The target is a DUF302 domain-containing protein from Mesorhizobium soli.

Target sequence: MSALTEAKTFTGTKLVYQADLPFDEVLRRFHAQVGHADIPTLARLAVETPDEQAYAREIEARFVGKSGFMLFSEIDHGGWIARFGIRRHAIRLIYGNPLIAITMIREDISAGLFVPVEMLVLDTPDGGTTLSYVQPSSLIAMDRENSALRTAAEALDAKVAALVSTILDS

Starting minibinder sequence: MTIEELLRRDSDELKEELEEARDNAPSDEAREAAQDLLGLVYFLATRAEQKGFDSMEEYAQQALAEGELSMDEFREALEEFEAYQ

Computed backbone of the complex, before any changes:
Amino acid sequence: MSALTEAKTFTGTKLVYQADLPFDEVLRRFHAQVGHADIPTLARLAVETPDEQAYAREIEARFVGKSGFMLFSEIDHGGWIARFGIRRHAIRLIYGNPLIAITMIREDISAGLFVPVEMLVLDTPDGGTTLSYVQPSSLIAMDRENSALRTAAEALDAKVAALVSTILDS
Amino acid sequence: MTIEELLRRDSDELKEELEEARDNAPSDEAREAAQDLLGLVYFLATRAEQKGFDSMEEYAQQALAEGELSMDEFREALEEFEAYQ
Repeated sequence: MSALTEAKTFTGTKLVYQADLPFDEVLRRFHAQVGHADIPTLARLAVETPDEQAYAREIEARFVGKSGFMLFSEIDHGGWIARFGIRRHAIRLIYGNPLIAITMIREDISAGLFVPVEMLVLDTPDGGTTLSYVQPSSLIAMDRENSALRTAAEALDAKVAALVSTILDS
Repeated sequence: MTIEELLRRDSDELKEELEEARDNAPSDEAREAAQDLLGLVYFLATRAEQKGFDSMEEYAQQALAEGELSMDEFREALEEFEAYQ
């Protein structure tokens, strides 16, 4: 018999940045800062490399961009919501790095619910763009008693903030 | 090659070529140049598909005409890549 075994309420921190840049320019800058994941190759490397150091070298050489991240996928909300009469540009970017994610997952495998990370890129009426996301540590490190998990999640917070800063300042 | 010629290329074929150049690059600088151009091709191909264009060229022409992008970044990335070929 299946049952609910836990319900936990916690506080997330949502961050929203305003960019005085066209929507497509923000996307161009994002793509310039990330590598682009090839899922079949990532899966093959996990099996075929002889140890974790060899795995890490292959990932870094092929898929890790200047930001320390790779893009896994995009969800173009703007494309489908036009069917419902909503004419907006809205894309959810799903990105991360297994070499960062493992620093959290090895402490708590449930962190896998919140990695890879994401951001929403959304146009604004004035011709600008917003970038928004939930601060990763507010999701991953809600249990303050695991200091190694919290430290790793806060390092991820800093990398995401640095990526956003680079996009806004490029 | 000119940026106009690059934009007319099949994007999947071009991605494969740039991935091979990155993976076989003789230096960190050559690898970074290939990666930069590859990122640009991913952006162009993805936006073209999302907006329903048949090609990177058609998307780029519209984005340039609308002032959404400039060609300078595209030309710089290509020039840097070609410097290491």

Every structure and every effect on binding here is a computed prediction, a plausible guess rather than a measurement.

## Mutant 1

Q: Would Gly39Gln with Phe43Asp tighten or loosen the binder's grip on the target?

A: Loosen it greatly, by prediction. Both positions lie in binder helix 3, where Gly39 grazes target His31 and His36, and Phe43 rests against target Asp24, Leu27, Arg28 and His31. The mutant has no reliable pose. Trading that ring for an acid near Asp24 plausibly hurts, though the swaps cannot be judged separately. The starting design remains the running best.

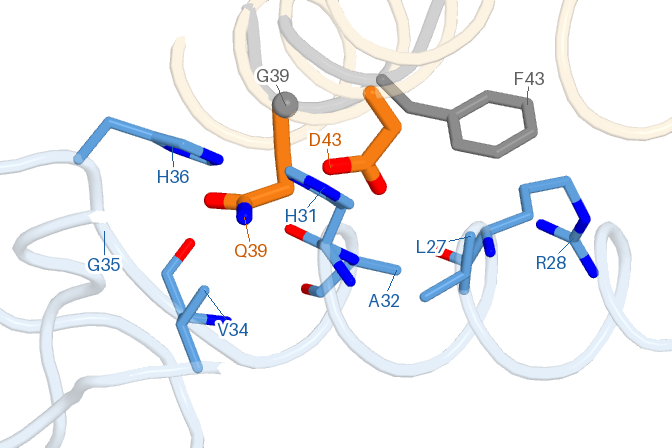
Phe43Asp and Gly39Gln are overlaid on the earlier pose, with old side chains gray, new ones orange, and target Leu27, Arg28, His31 and His36 among the residues in blue. In every panel, a dashed line is a polar contact in that particular model; the text follows the consensus of the predictions, so the two can differ.

## Mutant 2

Q: Would Gln35Val with Leu69Gln make the binder better?

A: Probably not; it looks far worse and is dropped. Gln35 in helix 3 only brushes target Gly35 and Arg62, while Leu69 in a binder loop leans on target Arg28. No dependable pose emerges. Valine suits helices poorly and glutamine is less greasy than leucine, so either could be responsible.

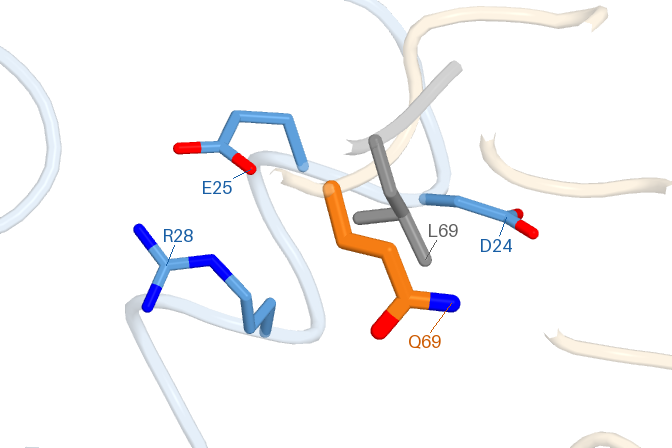
Leu69Gln is laid onto the earlier pose beside target Asp24, Glu25 and Arg28.

## Mutant 3

Q: Is it fair to say that the Arg22Phe, Glu68Arg and Leu69Ala mutant outperforms the running best?

A: No; it is predicted to underperform badly and is set aside. Arg22 in binder helix 2 hydrogen-bonds to the backbone of target Arg62, which a phenylalanine side chain cannot do. Alanine offers target Arg28 less surface than Leu69 does. Glu68Arg might relieve repulsion from target Asp24, but there is no trustworthy pose to show it.

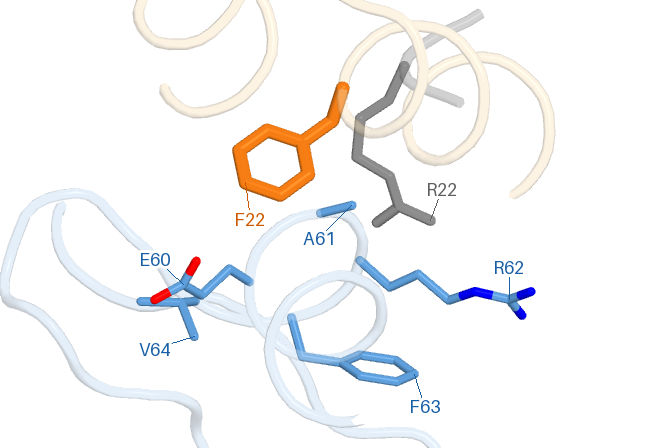
Arg22Phe appears with target Glu60 through Val64.

## Mutant 4

Q: Does Tyr42Arg with Phe43Tyr retain, exceed or fall short of the binding of the running best?

A: It is expected to fall far short, so neither swap stays. These neighbouring rings cover target His36 and the helix running from Asp24 to His31. Both positions become more polar, and the binder can no longer be placed with confidence.

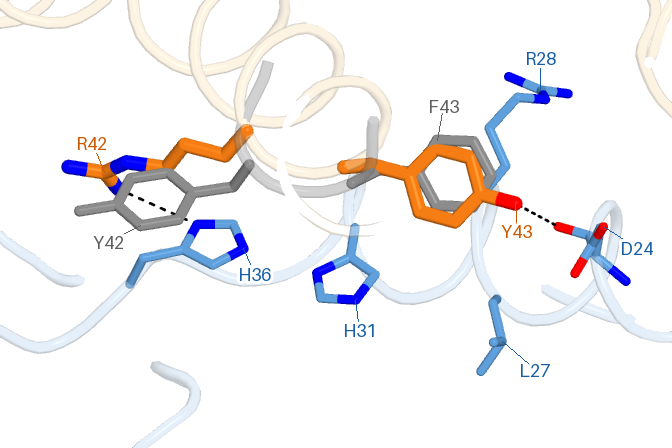
Tyr42Arg and Phe43Tyr are shown with target Asp24, Leu27, Arg28, His31 and His36.

## Mutant 5

Q: How do Arg47Tyr and Lys51Asn change affinity for the target?

A: They sharply lower the predicted affinity and are discarded. Arg47 and Lys51, a turn apart on helix 3, both form salt bridges with target Asp24, and Arg47 also lies against target Phe23 and Leu27. The new pose is uncertain, but removing both positive partners of Asp24 is a likely cause.

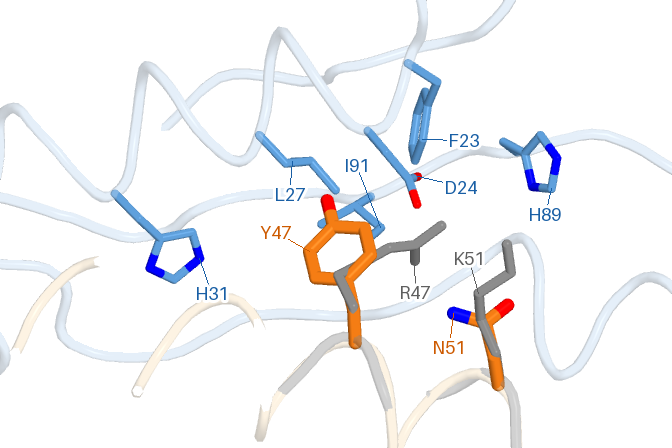
Arg47Tyr and Lys51Asn are superimposed on the earlier pose near target Phe23, Asp24 and Leu27.

## Mutant 6

Q: Would Gly39Asn, Phe43Tyr and Leu69Ile tighten or loosen the grip?

A: Loosen it a great deal, as modelled, so the running best stands. Asn39 hydrogen-bonds to the backbone of target Ala32, Tyr43 to target Asp24, and binder Arg31 to the backbone of target Ala61. However, Ile69 loses hold of target Arg28, binder Arg47 leaves target Phe23, and binder Lys51 loses its salt bridge. These losses seem to outweigh the new bonds.

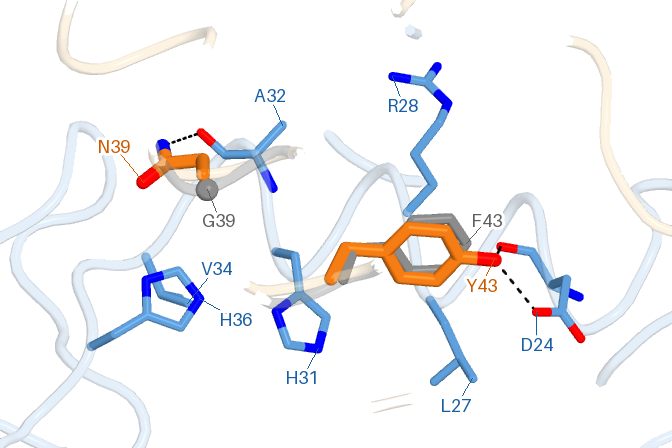
Gly39Asn and Phe43Tyr appear with target Asp24, Arg28, His31, Ala32 and His36.

## Mutant 7

Q: Would Tyr42Arg alone make the binder better?

A: Probably not; the prediction is far worse, and the swap is rejected. Tyr42 lies against His36 in a target loop, and with arginine no convincing pose remains. A long, positively charged side chain apparently suits this spot poorly.

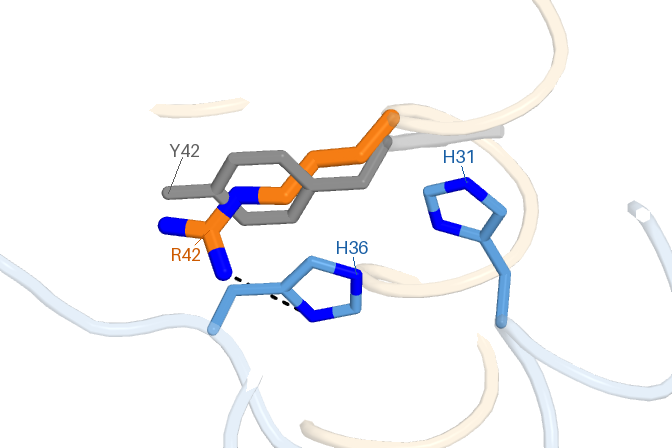
Tyr42Arg is drawn with target His31 and His36.

## Mutant 8

Q: Is it true that Phe43Tyr alone outperforms the running best?

A: No; it is predicted to do much worse and is not kept. One added hydroxyl leaves the pose in doubt. The patch formed by target Asp24, Leu27, Arg28 and His31 seems to fit a plain ring, with little tolerance for a polar tip.

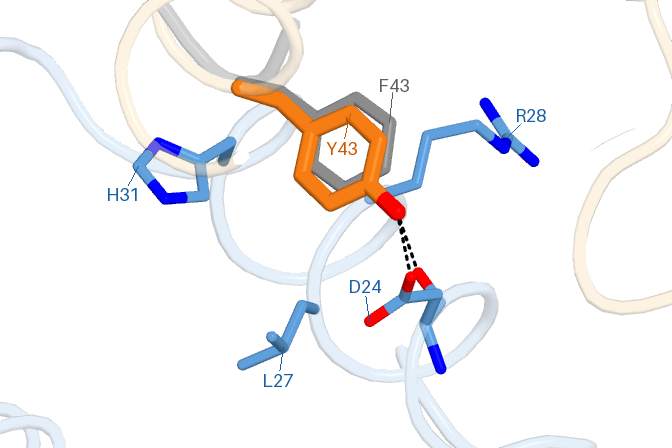
Phe43Tyr is shown among target Asp24, Leu27, Arg28 and His31.

## Mutant 9

Q: Does Tyr42His with Lys51Tyr retain, exceed or fall short of the running best's binding?

A: It falls far short in the prediction and is dropped. Histidine offers target His36 a smaller, more polar ring, and tyrosine cannot replace the salt bridge from Lys51 to target Asp24. Either may matter, and no firm pose helps decide.

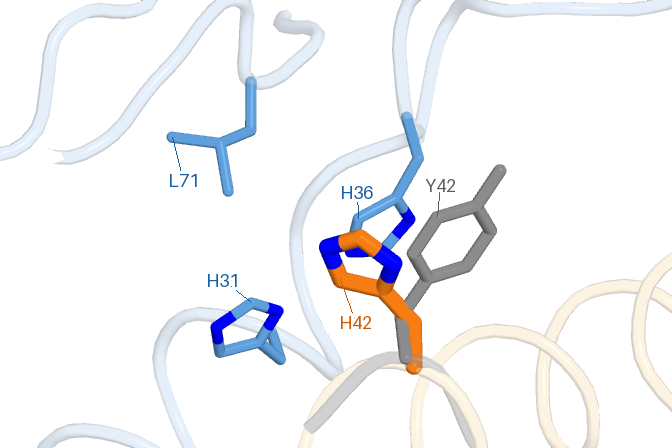
Tyr42His is overlaid on the earlier pose with target His31, His36 and Leu71.

## Mutant 10

Q: How does Arg47Phe change affinity?

A: It is expected to lower it steeply, so Arg47 stays. Phenylalanine might seem a good partner for target Phe23 and Leu27, but it cannot pair with the charge of Asp24, and the mutant finds no reliable pose. The site probably needs both arginine's hydrocarbon stem and its charged tip.

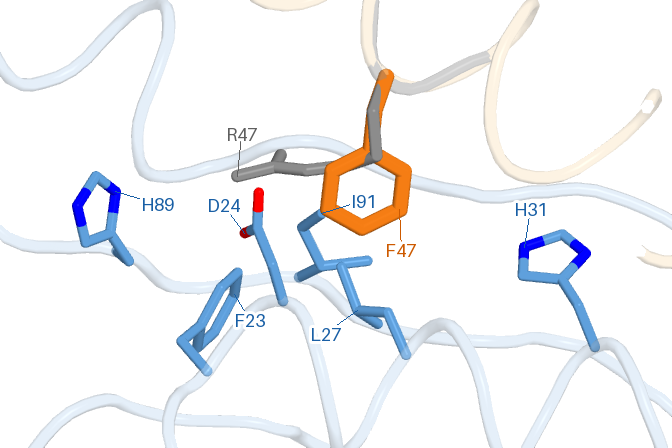
Arg47Phe is laid onto the earlier pose near target Phe23, Asp24 and Leu27.

## Mutant 11

Q: Would Phe43Tyr with Glu73Ala tighten or loosen the grip?

A: Loosen it severely, by prediction, and the starting design still leads. Ala73 in helix 5 keeps the contact with target Arg28. As in mutant 6, Tyr43 hydrogen-bonds to target Asp24, while binder Lys51 loses its salt bridge and binder Arg47 leaves target Phe23. The repetition suggests that the hydroxyl disturbs the network around Asp24.

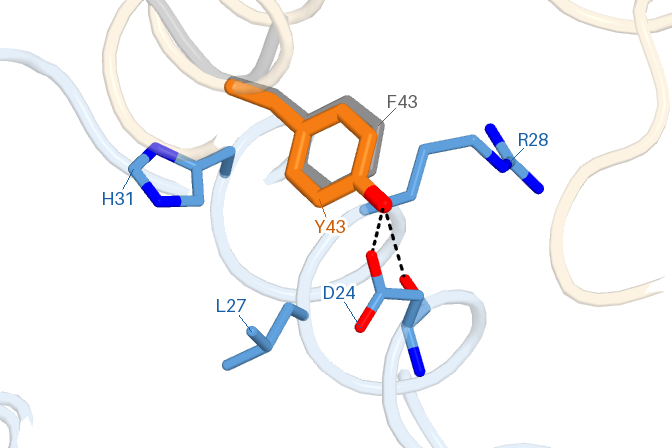
Phe43Tyr appears beside target Asp24, Leu27, Arg28 and His31.

## Mutant 12

Q: Would Glu73Gly make the binder better?

A: Probably, yes; it is predicted to bind better and becomes the running best. Glycine only skims target Arg28, where glutamate rested against it, so the gains lie elsewhere. Binder Glu68 forms a backbone-to-backbone hydrogen bond with target Glu25, binder Arg47 settles against target Asp24, and binder Arg31 bonds to the backbone of target Ala61. Removing the side chain may let the binder seat itself more closely.

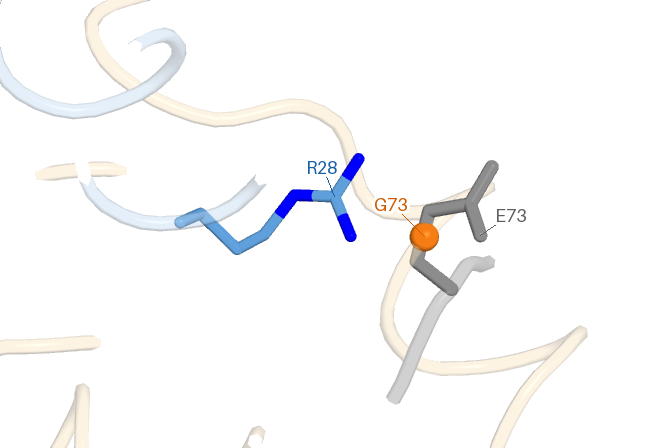
Glu73Gly is shown with target Arg28.

## Mutant 13

Q: Is it fair to say that adding Glu32Gln, Tyr42Thr and Glu68Leu beats the running best?

A: No; predicted performance is on par, and none is adopted. Gln32 still meets target Lys66, and Thr42 still meets target His36, so a ring seems dispensable at 42. Leu68 removes an acid near target Asp24 and keeps the backbone bond to Glu25. Binder Ser70 gains a hydrogen bond to Glu25 while binder Phe43 loses touch with Asp24, so gains and losses may cancel.

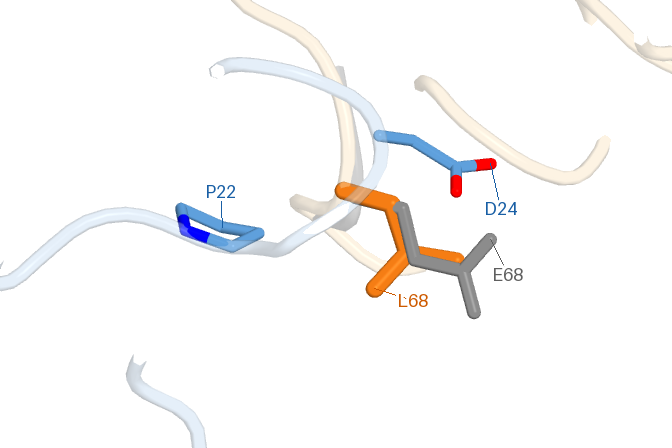
Glu68Leu is drawn with target Pro22 and Asp24.

## Mutant 14

Q: Does Gln35Met with Phe74Leu retain, exceed or fall short of the running best's binding?

A: It is predicted to exceed it, and both swaps join Glu73Gly. Gln35 hardly reaches target Gly35, whereas methionine nestles against target Phe63, a natural partner for a flexible, nonpolar chain. In helix 5, Phe74 has no lasting contact by now, and Leu74 just grazes target Arg28. Binder Arg31 loses its bond to target Ala61. Methionine is a tempting explanation, but neither swap is tested alone.

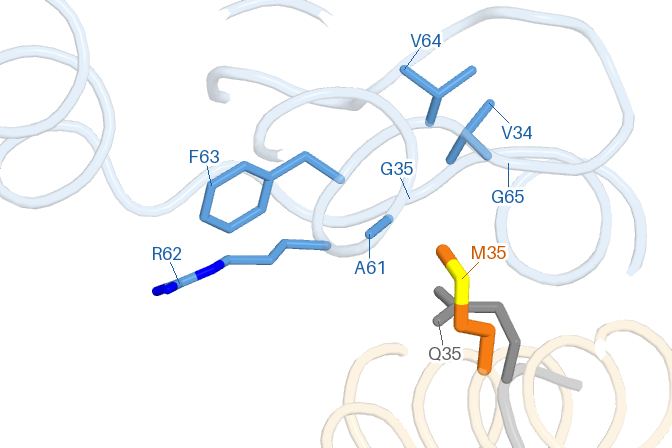
Gln35Met appears with target Val34, Gly35, Arg62 and Phe63.

## Mutant 15

Q: How does Glu32Lys change affinity?

A: It leaves predicted affinity about unchanged, so Glu32 stays. This helix 3 position loses its contact with target Lys66, while binder Arg31 regains its bond to target Ala61. Since even a charge reversal is tolerated, the lost contact probably contributes little.

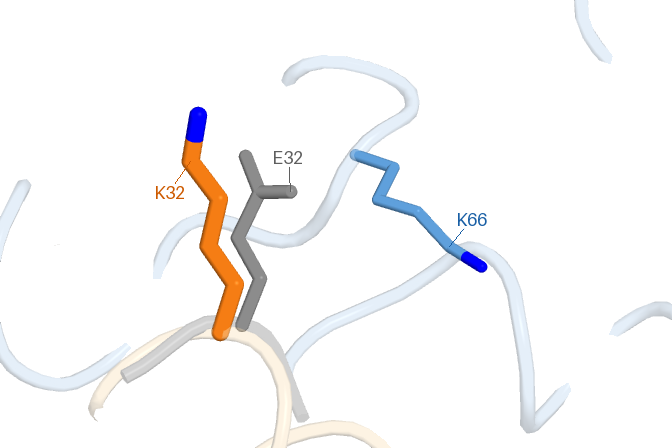
Glu32Lys is shown with target Lys66.

## Mutant 16

Q: Would Tyr42Glu with Lys51His tighten or loosen the grip?

A: Loosen it drastically, as computed, and both are discarded. Glutamate puts a charge where tyrosine meets target His36, and the shorter, mostly neutral histidine is a poor salt-bridge partner for target Asp24. With no credible pose, either remains a possible cause.

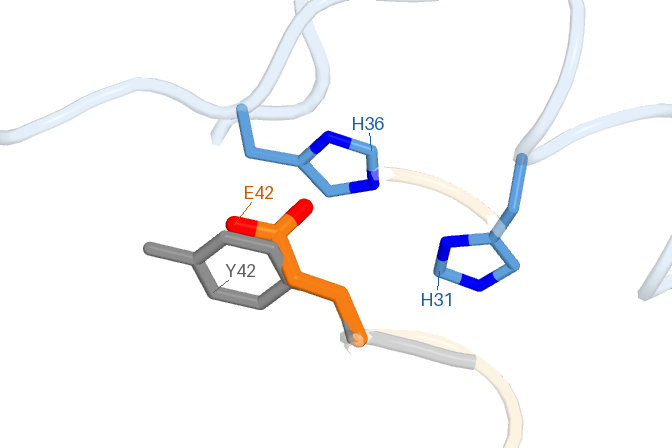
Tyr42Glu is superimposed on the earlier pose beside target His31 and His36.

## Mutant 17

Q: Would Gly39Asn, Glu68Gln and Arg75Gln make the binder better?

A: Probably, yes; the prediction improves, and all three are kept. Asn39 hydrogen-bonds to target His36 and the backbone of target Val34, where glycine offered almost nothing. Gln68 sheds the charge that opposed target Asp24, bonds to its backbone and keeps the link to Glu25. Position 75 makes no stable contact before or after. Binder Arg31 bonds to target Ala61 again, though binder Arg22 now sits near the like charge of target Arg62. Credit cannot be divided, but Asn39 looks an unlikely culprit in mutant 6, which also carried Phe43Tyr.

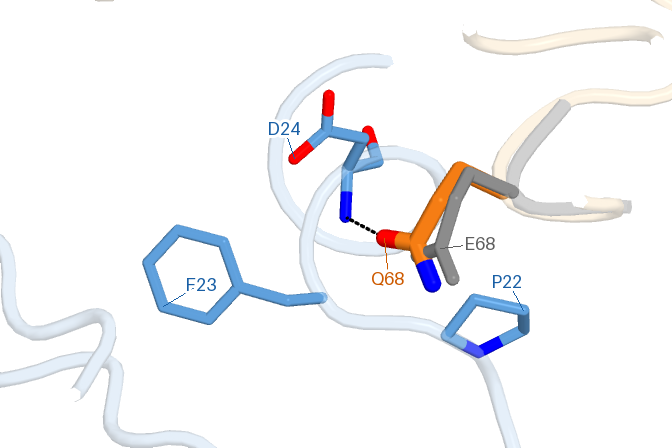
Glu68Gln appears with target Pro22, Phe23 and Asp24.

## What this target wants

The overall best is mutant 17, which carries Gln35Met, Gly39Asn, Glu68Gln, Glu73Gly, Phe74Leu and Arg75Gln and is predicted to bind far better than the start.

Final sequence: MTIEELLRRDSDELKEELEEARDNAPSDEAREAAMDLLNLVYFLATRAEQKGFDSMEEYAQQALAEGQLSMDGLQEALEEFEAYQ

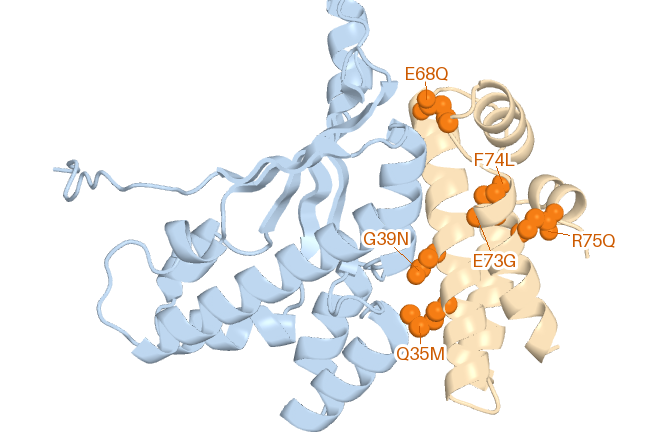
The final complex shows the target in pale blue and the binder in pale orange, with side chains that differ from the start as orange spheres.

The predictions favor a binder anchored by helix 3 on the target helix bearing Asp24, Leu27, Arg28 and His31. That means a plain aromatic ring at binder position 43, arginine at 47 and probably lysine at 51, with Tyr59 also bonding to target Asp24. Leu69 against target Arg28 looks worth keeping, although it, like Lys51, is only ever changed alongside other residues.

Around that core, the predictions favor glycine at binder position 73 and an uncharged side chain such as tyrosine or threonine at 42. Neutral hydrogen-bonding amides at 39 and 68 belong to an improved combination. So does methionine at 35, though its contact with target Phe63 is not evident in the final complex. The changes to avoid are a polar group at 43, a charge at 42, and the loss of the positive partners of target Asp24.